Engineer: The target is a nucleotidyltransferase from Armatimonadota: MKPENVPAIEKLAQALNESGVKWVLVGGMALTLHGGSLLTSDCDLAFEKSEDNLQRLKSALESISARPLRASDNGEYELDFSTLLAPFMHLKSEVGPVDLINRLPGVDSFEGLYSRSVEIDVDGIEIRIASIDDLIRLKSGTDRPKDALHLEMLKALINLE

The starting nanobody, numbered sequentially along its chain, is: QVQLQESGGGLVQAGGSLRLSCAASGTLFSITVMGWYRQAPGKERELVAGILINGITAYADSVKSRFTISRDNAKNTVYLQMNSLKPEDTAVYYCAAENLFSDRVRYWGQGTQVTVSS

Computed backbone of the complex, before any changes:
């Protein structure tokens, strides 16, 4: 069990932890780390929105040369708070894609997500991952028809595991 | 970056069949759901079928039992077999690549027209 996406999350987690960022891994990688069979290289981050944490997140992301997917590869790029707080922010970086997840539909708050999350050790690196229940809540928090089909597939995947 | 290219659309009589193909190029490893959306004139784009890399599928009620989504991971290709076609199935069909947990489709194809005549 050593998919290509596990090394990317380790490098990302190391950068975030070294900067003292308060964060929770969500999405498909979180499910994979719970022991799921879903393959993804996306690292989906939820994070605390305090100004101090945003500064730490900015520093961590800059240390891996993160920038918006559509930004130029040339020269330095400085992340600003409006970029970090966008509802959907897809970043490219030295360690692969990083998605910032600022909307938590179906989940009460970042504090709730954090308190229910579990901390795991991956090769000596601590990674906090959302609970399986919160991963389901995040998908069931909207009434969009596509989300209903996606939730059906997610529940089927979880039942096989 | 990923490019999606649909093919197989066309004009068909009601009750007939078509098979759509979506060839993907580029890096798809991070995309966990491939899907087919359709958009009829004046309507919103709707997901009609989705498939995970491990073969788990889901279908909108309007196409269930008539449409079958499948994938060939070696060819990076997704198929939509459409049987018992109805005039209501007339739409532009779009291949989509998306993350199961994302609020947005990551990549869209250019679309292929399916027209079902009465």

Analyst: Every structure and binding outcome here is computed rather than measured.

Engineer: Round one is G50R, in the binder's CDR2. What happens?

Analyst: It is predicted to diminish binding sharply. Glycine only grazes the target's M153, and with arginine no reliable complex emerges. There is probably too little room for a long, charged side chain. The starting design remains the current lead.

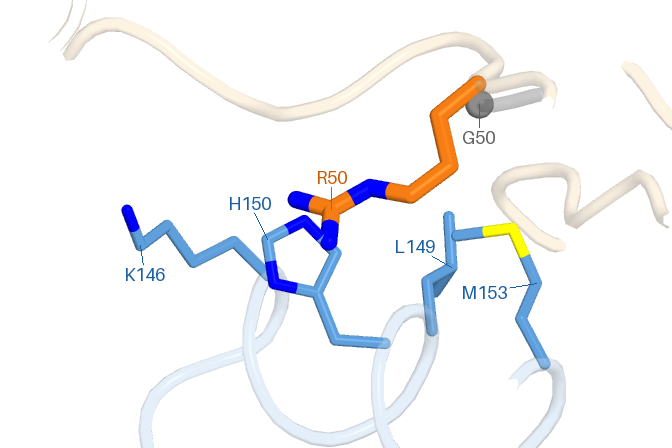
G50R overlaid on the earlier pose near target K146, L149, H150 and M153, with the old side chain gray, the new orange and target residues blue. Each close-up shows one of several predicted models, with close polar atoms joined by dashes; only those that persist from model to model count as bonds in the text.

Engineer: And T32D, in CDR1?

Analyst: This replacement is predicted to boost binding and becomes the current lead. Threonine rests against target L38 and T40, while aspartate keeps only L38. Binder L100 and F101 now also reach L38, and L100 meets target M153, so the benefit may come indirectly through CDR3 packing.

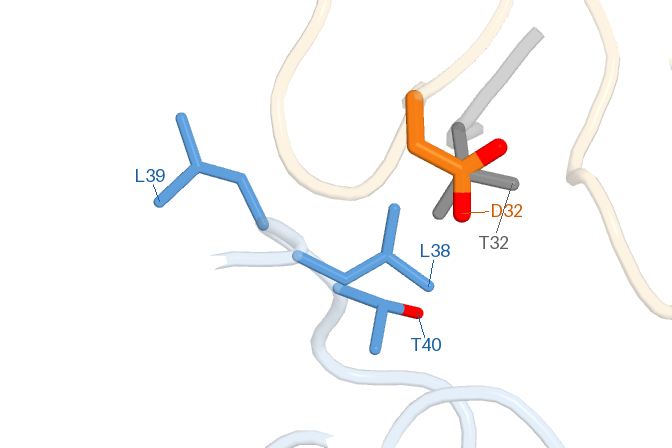
T32D beside target L38, L39 and T40.

Engineer: Next come I53F in CDR2, with S102F and R104I in CDR3.

Analyst: Together they are predicted to boost binding, and all are carried forward. The serine and arginine barely meet the target, whereas F102 settles against target V26, G27, D44 and I101, and I104 against target F88. Binder D103 adds a salt bridge to target K146, though position 53 loses its contact with target L39. Burying more nonpolar surface plausibly helps, but no replacement can be credited alone.

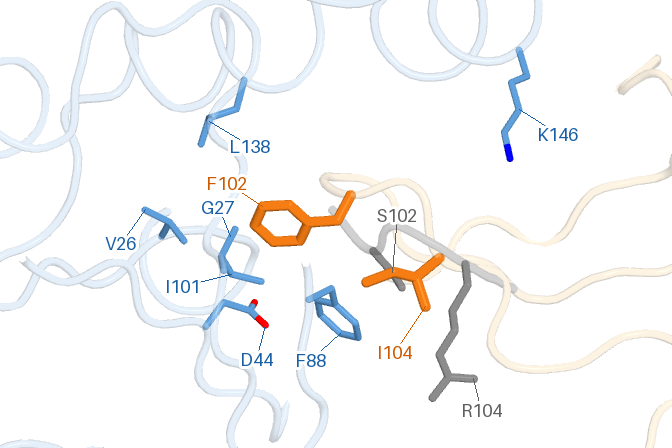
S102F and R104I with target V26, G27, D44, F88, I101, L138 and K146.

Engineer: What does F101S do in CDR3?

Analyst: Predicted binding diminishes greatly, so the current lead stands. The phenylalanine lies against target G27, G28, L31 and L154, and serine yields no dependable pose. Glycines leave backbone exposed for a flat ring to cover, which a small polar side chain probably cannot do.

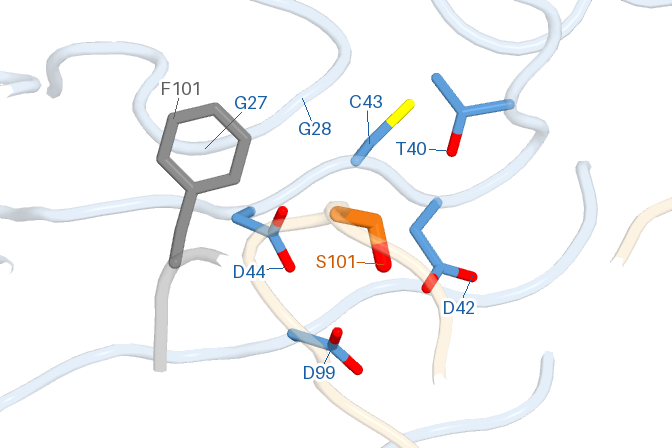
F101S overlaid on the earlier pose, with target G27, G28, T40, D42, C43, D44 and D99.

Engineer: How about E98D with F101Y, both in CDR3?

Analyst: The pair is predicted to diminish binding severely and is dropped. Binder E98 forms a salt bridge with target K146 and a hydrogen bond with H150, but the variant has no trustworthy pose. Aspartate may fall short of those partners, or tyrosine's hydroxyl may sit badly among the leucines around the ring.

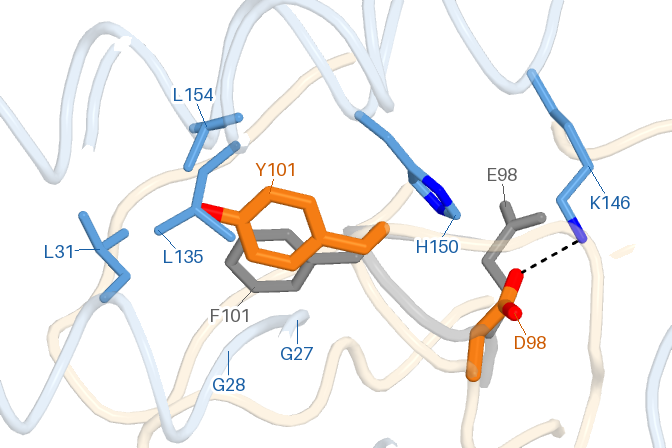
F101Y and E98D with target G27, G28, L31, L135, K146, H150 and L154.

Engineer: Take F29L, N54Q and F101I, one in each CDR.

Analyst: They are predicted to diminish binding substantially, and none stays. Position 29 remains peripheral, and Q54 gains a hydrogen bond to the backbone of target S37. The binder's I101 touches target G27 and L138 but gives up G28, L31 and L154. Losing the ring is the likeliest cause, though it isn't isolated here.

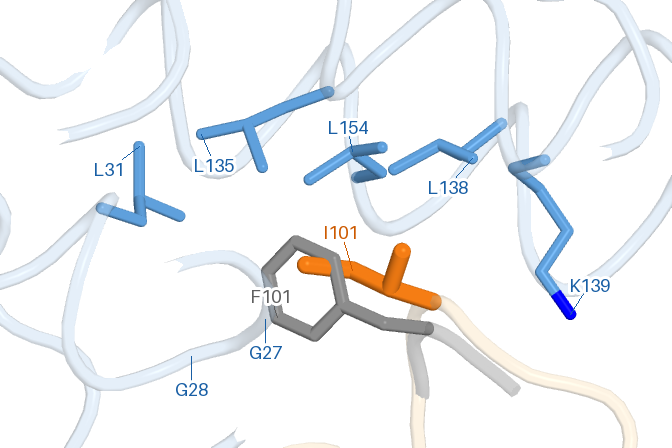
F101I with target G27, G28, L31, L135, L138, K139 and L154.

Engineer: And N54D alone?

Analyst: It is predicted to diminish binding, so asparagine stays. Asparagine skims target L157 and L160, and aspartate skims S37 and L157. Such faint contacts explain little, although a charge beside leucine may be unwelcome.

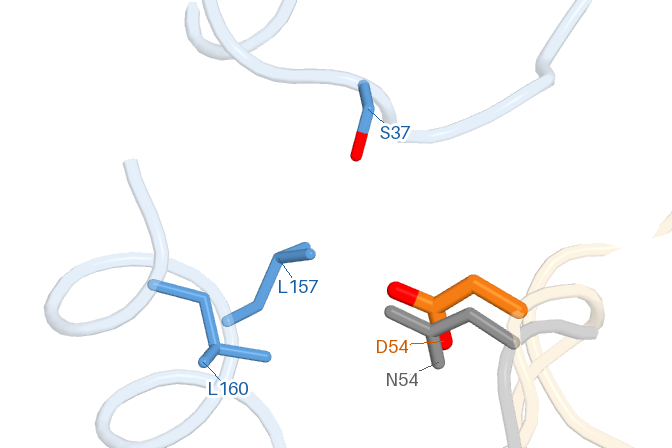
N54D near target S37, L157 and L160.

Engineer: What about F101S together with D103W?

Analyst: Binding is predicted to diminish steeply, with no credible pose, and both are discarded. Besides losing the ring, the binder loses D103's salt bridges to target R144 and K146. F101S already has a large effect by itself, so tryptophan's share is unclear.

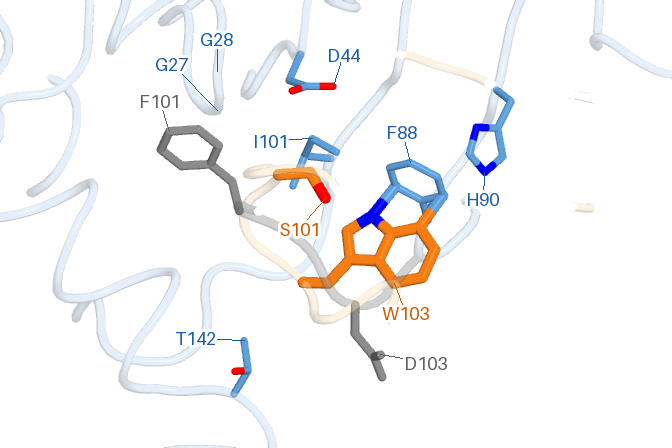
F101S and D103W with target G27, G28, D44, F88, H90, I101 and T142.

Engineer: Now F29L, I56L in CDR2, and I104Y.

Analyst: This set is predicted to diminish binding, leaving the current lead unchanged. Binder I56 lies along target helix residues M153, A156, L157 and L160, and leucine lets go of M153. L29 reaches target P97, and Y104 adds target P87 and R103 to F88, but binder R106 loses its salt bridge to target D42. The losses may outweigh the additions.

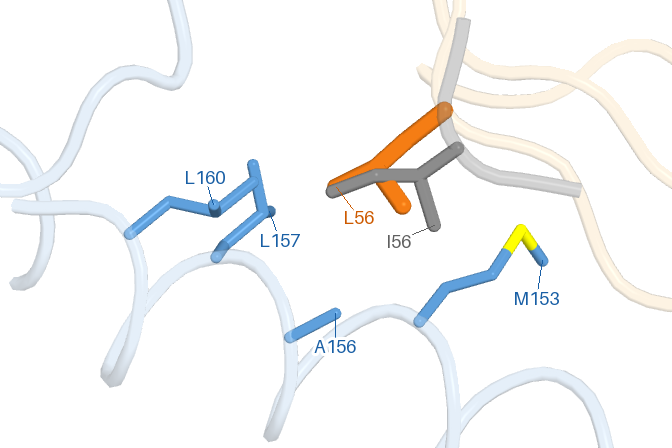
I56L against target M153, A156, L157 and L160.

Engineer: What follows from F29T and I31Q, in CDR1?

Analyst: They are predicted to boost binding, giving a new current lead. Position 29 barely engages either way. Isoleucine at 31 only brushes target L39, but glutamine lies against target G28 and hydrogen bonds to its backbone and to D44. An amide suits those polar partners and is the likelier contributor. Binder S30 and F101 also gain contact with target L38.

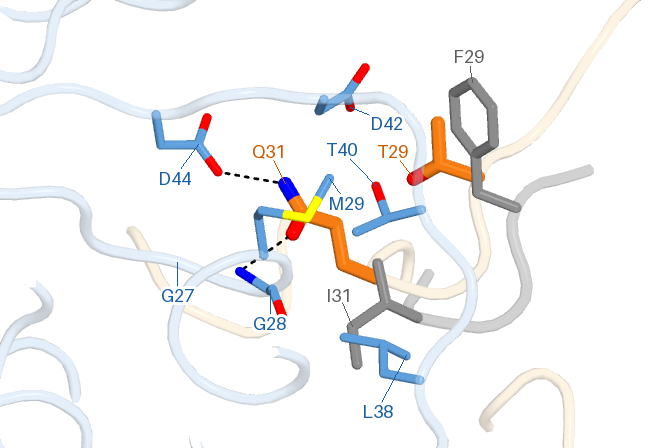
I31Q and F29T with target G27, G28, M29, L38, T40, D42 and D44.

Engineer: Then Q31I, with Y59H in CDR2 and R106Q in CDR3?

Analyst: The combination is predicted to diminish binding and is set aside. Isoleucine cannot make glutamine's hydrogen bonds, and neighboring S30 loses its hold on target L38 and L39. Positions 59 and 106 hardly touch the target, so suspicion falls on Q31I.

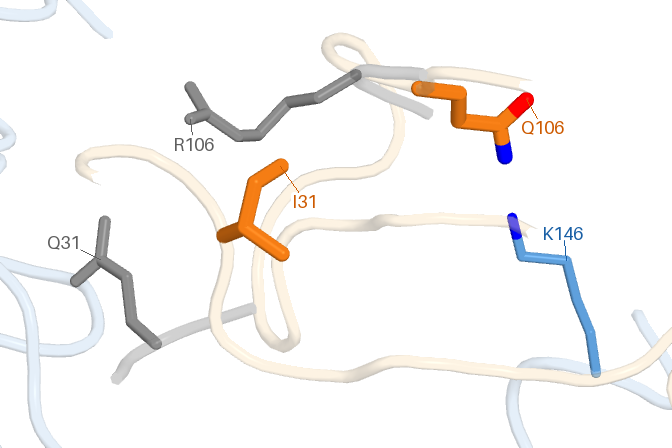
Q31I and R106Q, with the old binder overlaid on the new pose and target K146 drawn.

Engineer: And R106Q by itself?

Analyst: Predicted binding is essentially unchanged, and the current lead keeps arginine. It has no stable target contact in this design, and glutamine merely grazes target K146, so little seems to be at stake.

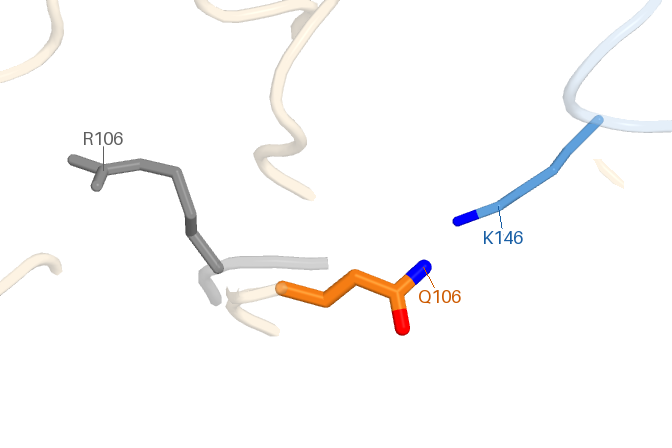
R106Q near target K146, with the old binder overlaid on the new pose.

Engineer: How do Q31I and V33I fare, in CDR1?

Analyst: They are predicted to diminish binding, and neither is kept. Valine and isoleucine at 33 both rest on target H150 and M153. The bonds from position 31 to target G28 and D44 vanish again, which further suggests that glutamine matters.

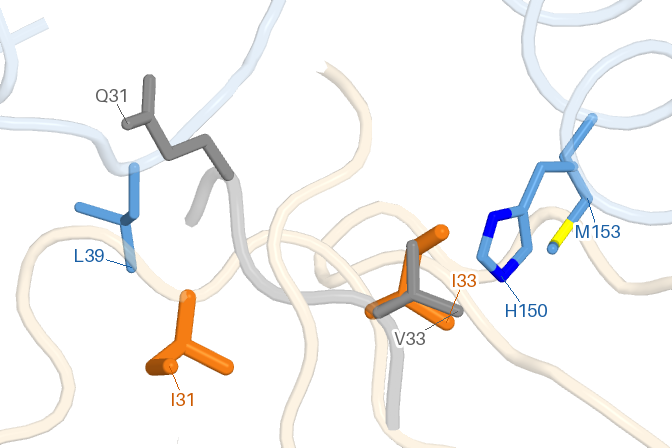
Q31I and V33I with target L39, H150 and M153, the old binder overlaid on the new pose.

Engineer: Suppose S30R joins Q31I and V33I.

Analyst: Now binding is predicted to diminish heavily, so the current lead holds. Serine sits against target L38 and hydrogen bonds to the L39 backbone, while neither R30 nor I31 finds a lasting contact. CDR3 also loses backbone bonds to target K139. The drop exceeds the previous round's, suggesting arginine is too bulky here.

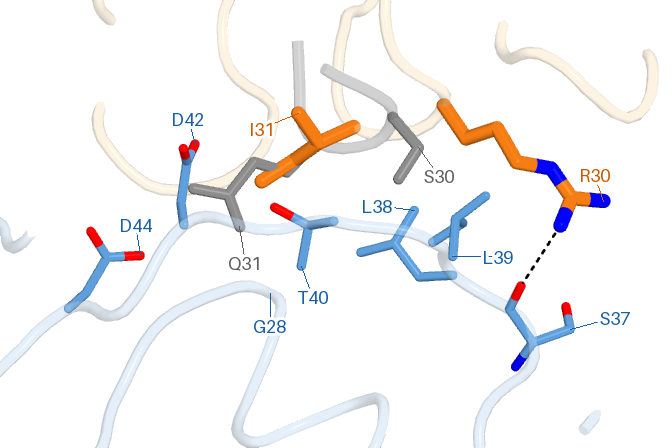
S30R and Q31I with target G28, S37, L38, L39, T40, D42 and D44.

Engineer: Next are L52M and I56V in CDR2, plus F102W.

Analyst: A large fall in binding is predicted, and they are not adopted. Methionine keeps leucine's contacts with target M153 and L157, but the shorter V56 retains only M153. W102 hydrogen bonds to target D44, while binder Q31 loses its own bond there. Poorer helix coverage or competition for D44 could be responsible.

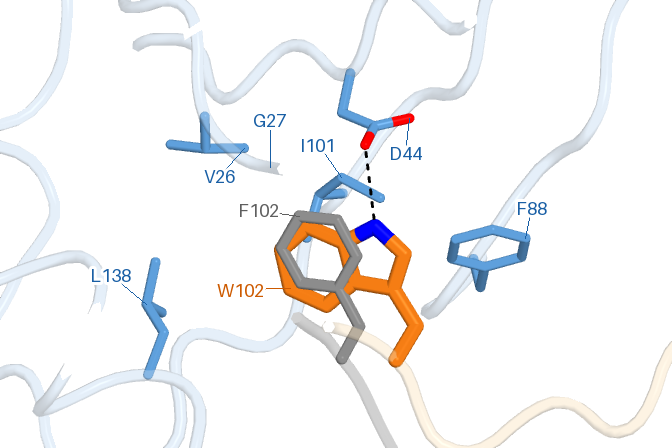
F102W with target V26, G27, D44, F88, I101 and L138.

Engineer: What about N54G and T57Q in CDR2, with F101I?

Analyst: These are predicted to diminish binding greatly and are left behind. Positions 54 and 57 have little contact before or after. Isoleucine at 101 shifts toward target L135 and L138, abandoning G28, L31, L38 and L154. As before, a branched chain seems a poor substitute for the ring, though other replacements accompany it.

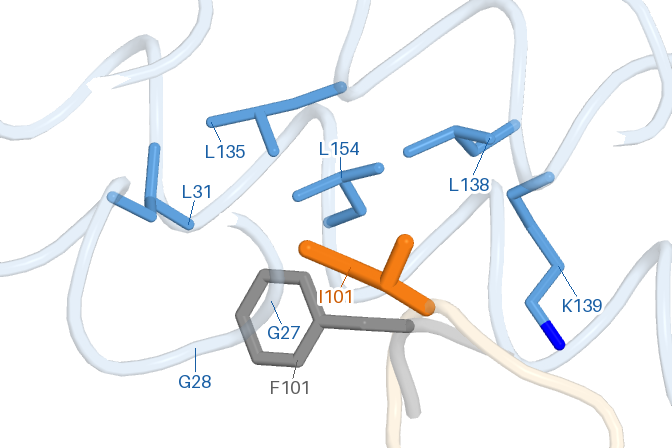
F101I among target G27, G28, L31, L135, L138, K139 and L154.

Engineer: And Y59H alone?

Analyst: It is predicted to leave binding about the same, so tyrosine stays. Either ring only skims target L149. With R106Q also neutral alone, Q31I best explains round eleven.

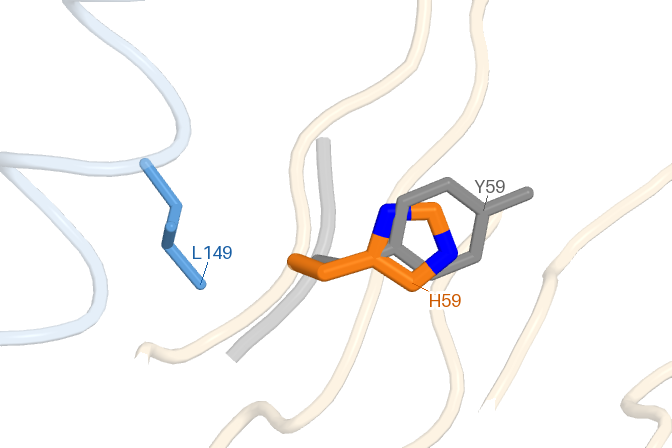
Y59H beside target L149.

Engineer: Consider L52D, I56F and Y59R, all in CDR2.

Analyst: Binding is predicted to diminish sharply, and the current lead stands. D52 gives up leucine's packing on target M153 and L157, F56 misses L157 and L160, and R59 stays marginal. Putting charge against this nonpolar helix face while uncovering its leucines is probably costly.

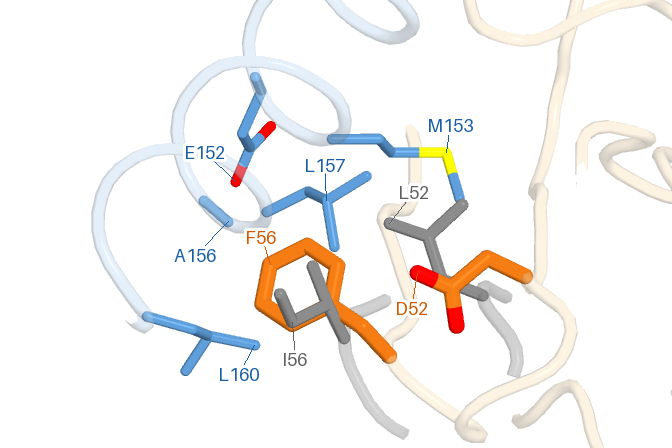
I56F and L52D with target E152, M153, A156, L157 and L160.

Engineer: Which design is best overall?

Analyst: The round ten design, carrying F29T, I31Q, T32D, I53F, S102F and R104I. It has a confidently modelled interface and is predicted to bind far better than the start: QVQLQESGGGLVQAGGSLRLSCAASGTLTSQDVMGWYRQAPGKERELVAGILFNGITAYADSVKSRFTISRDNAKNTVYLQMNSLKPEDTAVYYCAAENLFFDIVRYWGQGTQVTVSS

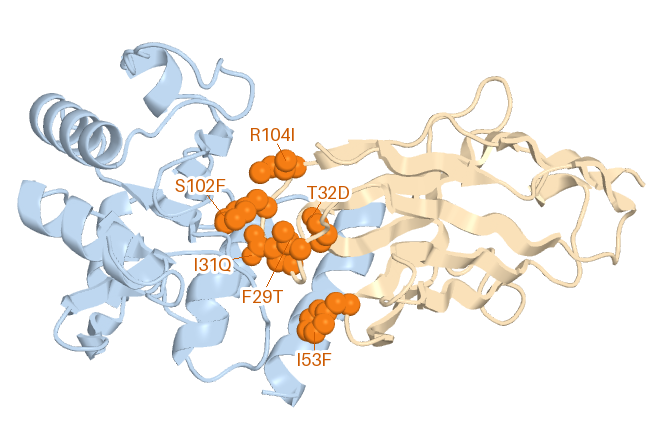
The whole final complex, with the target pale blue, the binder pale orange and side chains that differ from the start as orange spheres.

Engineer: So what does this target want from a binder?

Analyst: The predictions favor a nonpolar CDR3 core, with phenylalanine at 101 over target G27, G28 and nearby leucines, phenylalanine at 102 against target V26 and I101, and isoleucine at 104 on target F88. Acidic binder residues E98 and D103 flank it, pairing with target K146 and, for D103, R144.

In CDR1 they favor a small polar residue at 30, glutamine at 31 for target G28 and D44, and aspartate over threonine at 32. In CDR2, L52 and I56 cover the target helix from M153 to L160. Binder positions 59 and 106 look tolerant.

They argue against arginine at 50 or 30, aspartate at 54, isoleucine at 31 and, most consistently, replacing F101. Changes at 52 and 56 also look unfavorable, though that evidence comes only from combined replacements.